# Fitting a nanobody to a MerR family regulator

The surface covered by the binder lay near the C-terminal end of the target, a MerR family transcriptional regulator from Aeromicrobium. It comprised two short helices and their adjoining loops, with small and aliphatic side chains set among charged ones.

Target sequence: MADPHEAAEAEPTPGEGLTWGVSAAADQLGVATSTLRTWDRRYDVGPAFRTTGGHRRYSAADIDRVRRMADLIDAGATPESAARVVLDAVPPVE

Starting nanobody: QVQLVETGGGLVQPGGSLRLSCTASGFTFGYSFATWYRQAPGKQRELVAVIWTSDGSTNYTDSVRGRFTISRDNTKNMVYLQMNSLKPEDTAVYYCNVGRVGSWGQGTQVTVSS

Structure prediction before any mutation:
Amino acid sequence: MADPHEAAEAEPTPGEGLTWGVSAAADQLGVATSTLRTWDRRYDVGPAFRTTGGHRRYSAADIDRVRRMADLIDAGATPESAARVVLDAVPPVE
Amino acid sequence: QVQLVETGGGLVQPGGSLRLSCTASGFTFGYSFATWYRQAPGKQRELVAVIWTSDGSTNYTDSVRGRFTISRDNTKNMVYLQMNSLKPEDTAVYYCNVGRVGSWGQGTQVTVSS
Repeated sequence: MADPHEAAEAEPTPGEGLTWGVSAAADQLGVATSTLRTWDRRYDVGPAFRTTGGHRRYSAADIDRVRRMADLIDAGATPESAARVVLDAVPPVE
Repeated sequence: QVQLVETGGGLVQPGGSLRLSCTASGFTFGYSFATWYRQAPGKQRELVAVIWTSDGSTNYTDSVRGRFTISRDNTKNMVYLQMNSLKPEDTAVYYCNVGRVGSWGQGTQVTVSS
């Protein structure tokens, strides 16, 4: 069961809008907190921001990137290939 | 049920180009991304390219970056893969997919040989 204190922690970050801790982000994504930490540590798919105490803060964009990784893995990609794909996405030509 | 049909493969010399097409039809509720995979004989199917429907962003596996371009026409449920500067290593059966559809089409064979 997720820690209710961490799961409820949403706060603004300068330039990022609202952010969520790892438990709240995991709840939104439907994955384990250990999965989010592993993807950040092993594959660099995680938040750009941490608190002064070192705690991960996921922005909406960070959550979207993690969701894209999860979707690709469910569709048959390896975690390594999915991570590379979500980290270096090329913006559309407009 | 979604049906996937890949076309546009063929035999081409090294350095040549091909454009693959993918038609997704059937009972479709929309998808958040489309992909191309390929499978060479004796190897596992590998991800080649992805396009995200929300913002149109794309990405590619390292071996094809700069040579292949994925695109889509969301009004016609068409997904494309433009392949330039083809190499013998690109020889494979190519498959498309849309979202998390659990079935595959028959694929289209691309053979790059002199």

Residues are numbered sequentially along each chain, not by an antibody scheme. All structures and effects on binding here are a model's plausible estimates, and none was measured. Each trial was built on and compared with the best design so far, called the reference.

## Trial 1: D55W + R100N

The binder's D55 in CDR2 and R100 in CDR3 had no assignable contacts, because the starting design had no reliable pose. Predicted affinity fell. The variant's position was also uncertain, leaving no structural explanation.

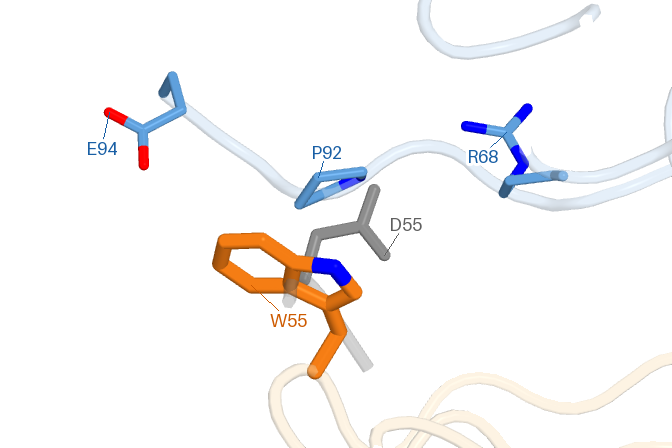
D55W near target R68, P92 and E94, with the old side chain gray, the new one orange and target residues blue. Dashes in these pictures mark polar contacts in a single prediction; the text counts only contacts that most of the models share.

## Trial 2: D55Y + G56F

Two CDR2 neighbors with no known partners became aromatic. The variant underperformed in silico. It still found no definite place on the target.

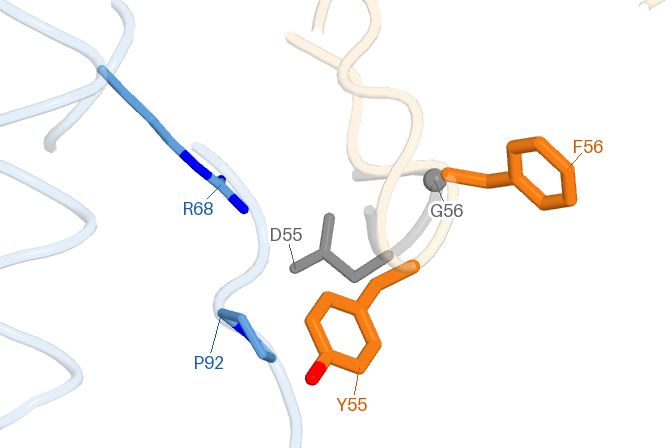
D55Y + G56F near target R68 and P92.

## Trial 3: F33N + N59I

CDR1 traded a ring for an amide, and CDR2 an amide for a hydrophobic branch, both at positions without established contacts. Computed binding went down. The pose remained unresolved.

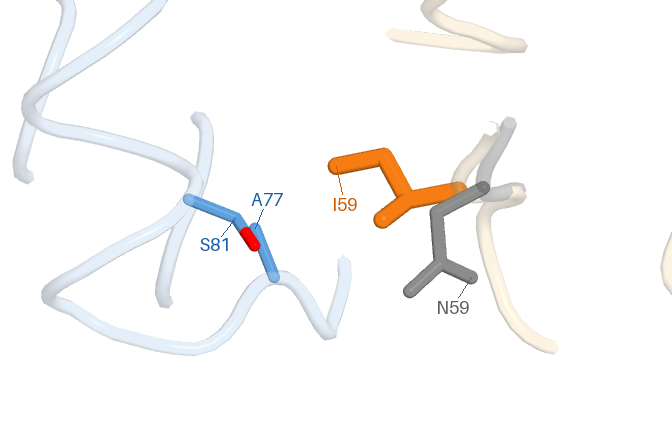
N59I near target A77 and S81, with the old binder laid onto the new pose.

## Trial 4: V50T + D55V

These mutations added a hydroxyl and removed a charge in CDR2, whose partners were still unknown. They were predicted to be damaging. With no trustworthy pose, the starting design remained the reference.

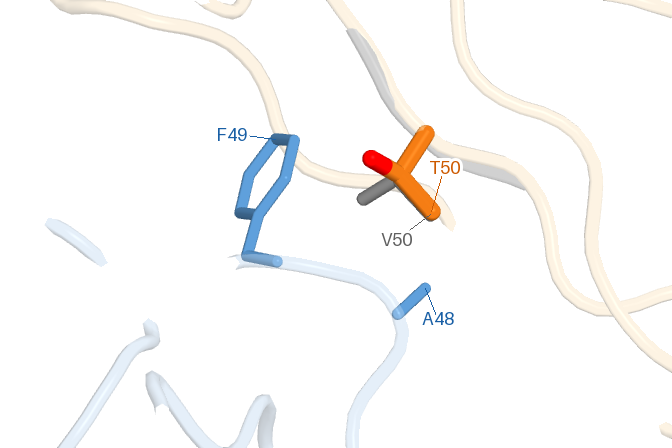
V50T near target A48 and F49, with the old binder laid onto the new pose.

## Trial 5: R100S + V101K

Neither R100 nor V101 had defined contacts when this pair shifted CDR3's positive charge along by one position. Predicted affinity rose sharply, and the variant became the reference.

A definite pose emerged. K101 lay against target D74 and formed a salt bridge with it, while S100 had no consistent partner. A better-placed charge may have helped, though so may losing the bulky arginine.

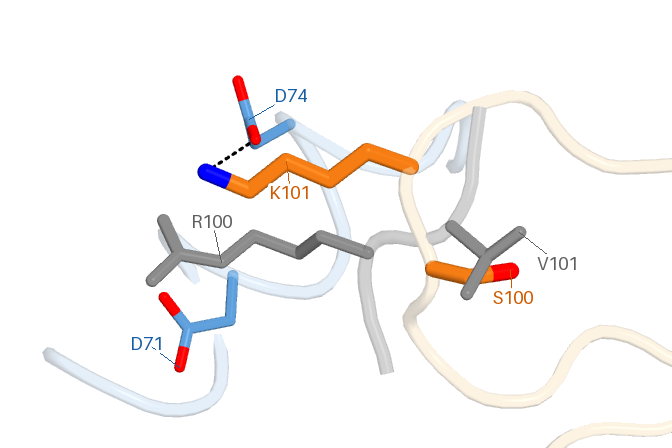
R100S + V101K beside target D71 and D74.

## Trial 6: S57Q + N59W

In CDR2, S57 had hydrogen-bonded to target R68. N59 had bonded to the backbone of target V85 and L87 and rested on V85 and A89. The pair was predicted to stabilize the complex and was carried forward.

Q57 now lay against target A89 and V90, and W59 against V85 and D88. The binder's framework Y37 gained hydrogen bonds to the backbone of target A75 and A77, and its V50 met target L72. Binder L47 and W52 lost contact with target V85 and V86 respectively, and the K101 salt bridge disappeared. The gain probably reflected a resettling of the whole interface.

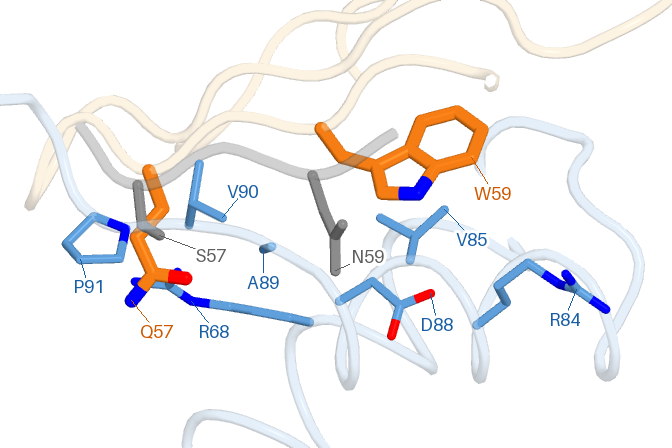
S57Q + N59W with target R68, V85, D88, A89 and V90.

## Trial 7: S32D + S54G

S32 in CDR1 had grazed target D71, and S54 in CDR2 had hydrogen-bonded to R68. Computed binding was essentially unchanged, so the reference stayed. Neither new residue held a contact, suggesting that the S54 bond was dispensable.

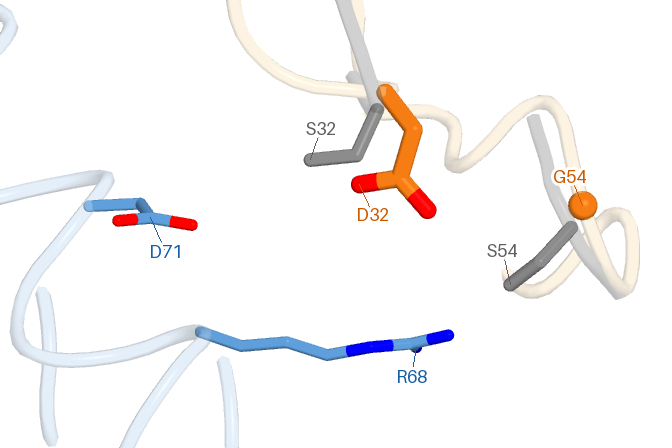
S32D + S54G near target R68 and D71.

## Trial 8: S54E + D55E

Both old residues had engaged target R68, S54 by a hydrogen bond and D55 by a salt bridge. This variant underperformed the reference in silico.

E55 kept the bridge, but E54 found no lasting partner. The binder's Q57 left target A89 and bonded to R68. The extra acid may have added charge beside E55 without any compensating contact.

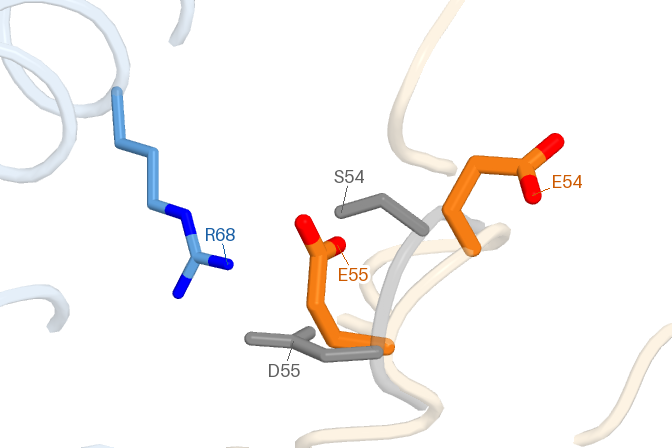
S54E + D55E around target R68.

## Trial 9: G56T + G99P

G56 in CDR2 had brushed target P92, and G99 in CDR3 had brushed A75. Replacing them was predicted to destabilize the complex.

T56 made no stable contact, while P99 pressed on target D71. Binder N97 gained a bond to the A75 backbone, but V50, W52 and S54 lost their respective contacts with target V85, A89 and R68. Glycine permits backbone shapes that other residues resist, so either loop may have been strained.

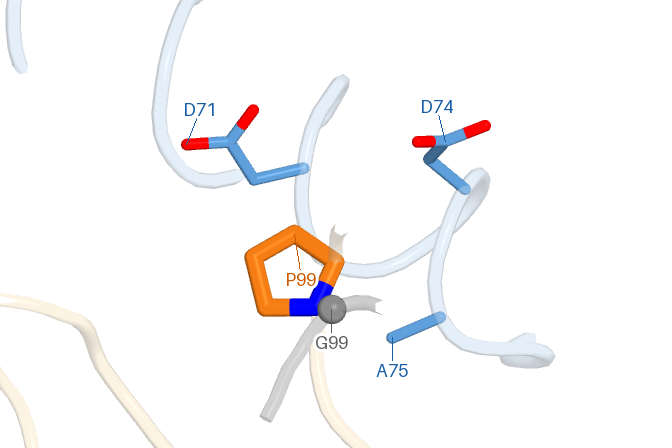
G99P beside target D71, D74 and A75.

## Trial 10: T35D + N97L

T35 in CDR1 had lightly touched target L72, and N97 in CDR3 had done the same with A75. Predicted affinity fell steeply.

The new side chains remained just as peripheral, but binder Y37 lost its bonds to the target backbone and V50 came away from L72. A carboxylate beside a leucine is a plausible cause, although N97L could share the responsibility.

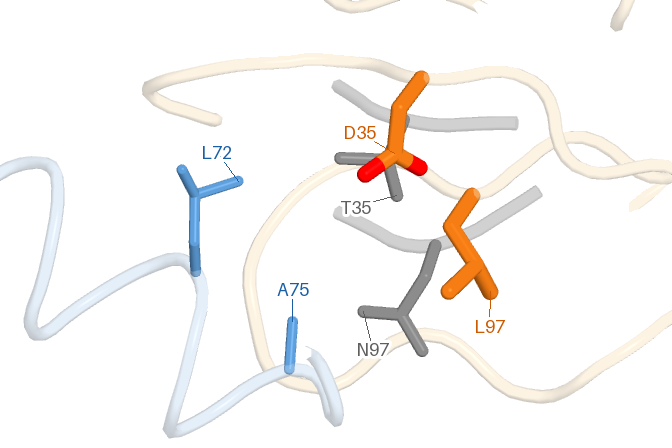
T35D + N97L facing target L72 and A75.

## Trial 11: F33V + W52Y

F33 had covered target D71, L72 and A75, while W52 had spanned R68, L72, V85 and A89. The variant outperformed the reference in silico and replaced it.

V33 rested on D71 alone. Y52 lay against R68 and L72 and hydrogen-bonded to the R68 backbone. Binder S32 and Q57 gained bonds to target D71 and R68 respectively, while binder T58 lost a backbone bond to V90. The smaller side chains may together have let the loops settle against the helix.

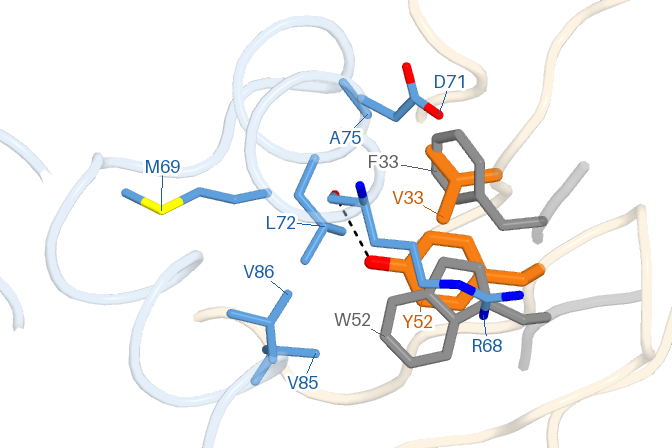
F33V + W52Y with target R68, D71, L72, A75 and V85.

## Trial 12: T35V + S100P

T35 had skimmed target L72 and A75, and S100 had skimmed D74. The mutations were predicted to be tolerated, with no clear gain, and were not kept.

V35, similar in shape to threonine, touched the same residues as lightly. P100 leaned on D74, and binder N97 bonded to the A75 backbone. These additions evidently counted for little overall.

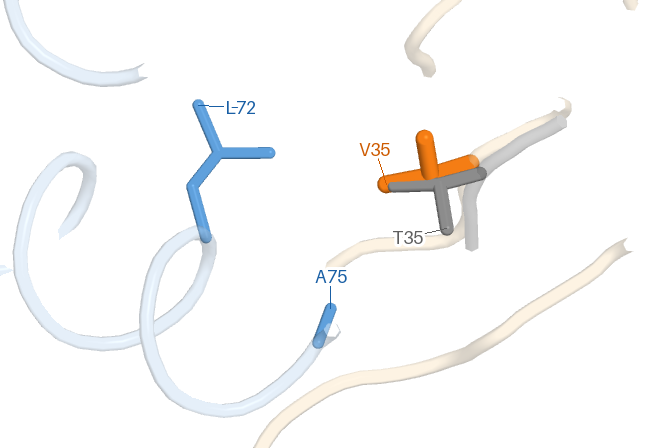
T35V beside target L72 and A75.

## Trial 13: Y52F + D55Y

Y52 had contacted target L72 and R68, including the latter's backbone, while D55 had paired with the R68 charge. Computed binding dropped.

F52 lay on R68, L72 and V85 but had no hydroxyl to offer. Y55 only grazed target D64, and binder S54 also released R68, although Y37 gained a bond to the G76 backbone. Weaker polar engagement of R68 was a likely cause.

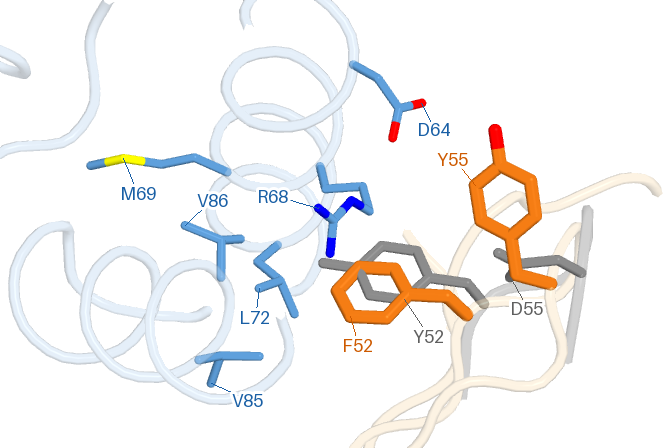
Y52F + D55Y near target D64, R68, L72 and V85.

## Trial 14: Y52N + K101M

Y52 had sat across target R68 and L72, and K101 had shared a backbone-to-backbone hydrogen bond with D74. The pair was predicted to be severely damaging.

No reliable pose remained. Asparagine could hardly cover the surface that the ring had, though losing the lysine may also have mattered.

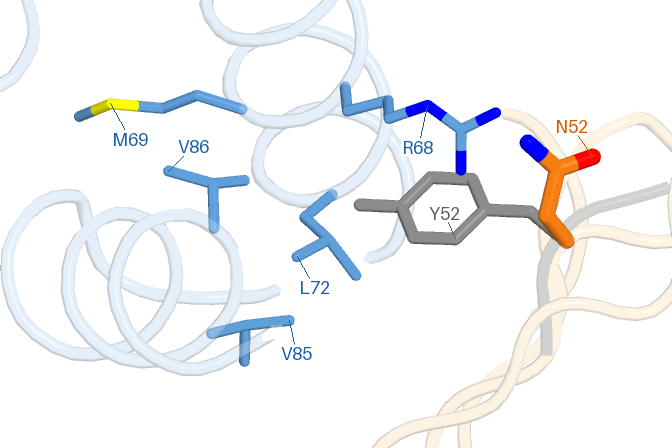
Y52N near target R68, L72 and V85, with the variant laid onto the earlier design's pose.

## Trial 15: T35I + Y52F

T35 had made glancing contact with target L72 and A75, and Y52 had lain on R68 and L72, bonding to the R68 backbone. Predicted affinity held about level, and the reference was retained.

I35 fitted more closely against L72 and A75, and F52 covered R68, L72 and V85. The hydroxyl therefore seemed optional, which pointed to D55Y as the problem in trial 13, unless I35 was compensating here.

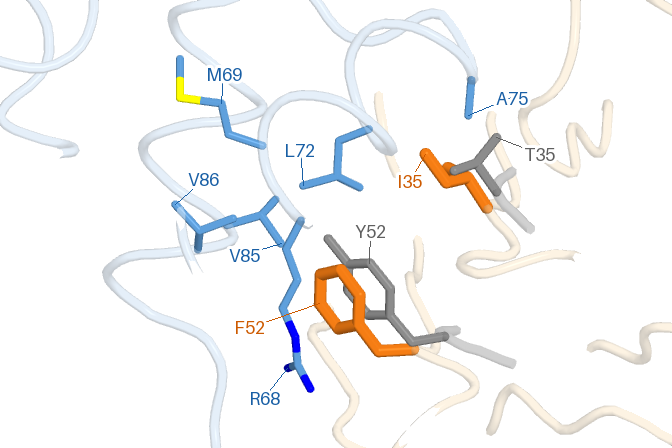
T35I + Y52F with target R68, L72, A75 and V85.

## Trial 16: Y52V + S100N

The Y52 ring had bridged target R68 and L72, whereas S100 had scarcely reached D74. Computed binding went down dramatically.

The model could no longer place the binder with confidence. As in trial 14, removing the ring was the likeliest reason, but the second mutation was not tested alone.

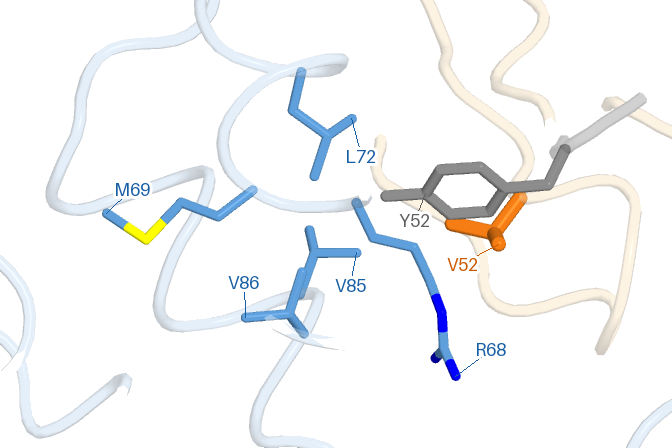
Y52V near target R68, L72 and V85.

## The best design and what the target wants

The trial 11 design was best overall, carrying R100S + V101K, S57Q + N59W and F33V + W52Y. It far outperformed the start in silico, with a moderately confident interface.

Final nanobody: QVQLVETGGGLVQPGGSLRLSCTASGFTFGYSVATWYRQAPGKQRELVAVIYTSDGQTWYTDSVRGRFTISRDNTKNMVYLQMNSLKPEDTAVYYCNVGSKGSWGQGTQVTVSS

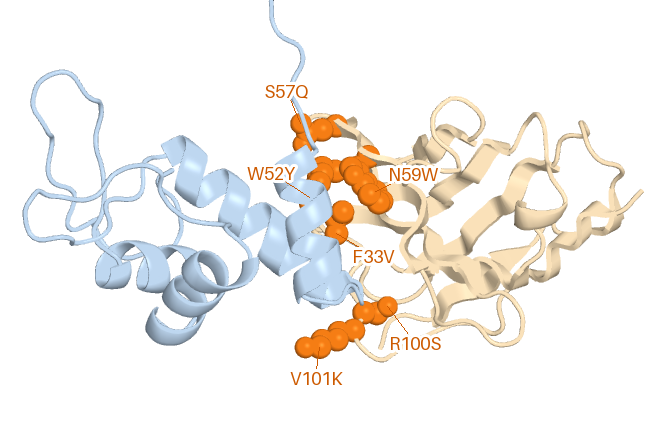
The final complex, with the target pale blue, the binder pale orange and side chains that differ from the start as orange spheres.

The predictions favored an aromatic ring at binder position 52, over target R68 and L72, with nonpolar support from V50 on L72 and V85 and from W59 on V85. Around target R68, they favored the binder's acidic D55, accompanied by hydrogen bonds from Q57 and the apparently dispensable S54.

Along the rest of that helix and its loop, binder S32 and V33 met target D71, K101 bonded through its backbone to D74, and N97 rested on A75. The framework contributed too, with Y37 bonding to the backbone of target A75 and A77 and W104 lying on G76. Binder position 35 accepted threonine, valine or isoleucine.

The predictions argued against a small residue at 52, an acid at 35, glutamates at both 54 and 55, loss of the acid at 55, and replacing glycines 56 and 99 together. Since all mutations came in pairs, each single-position preference remains an inference.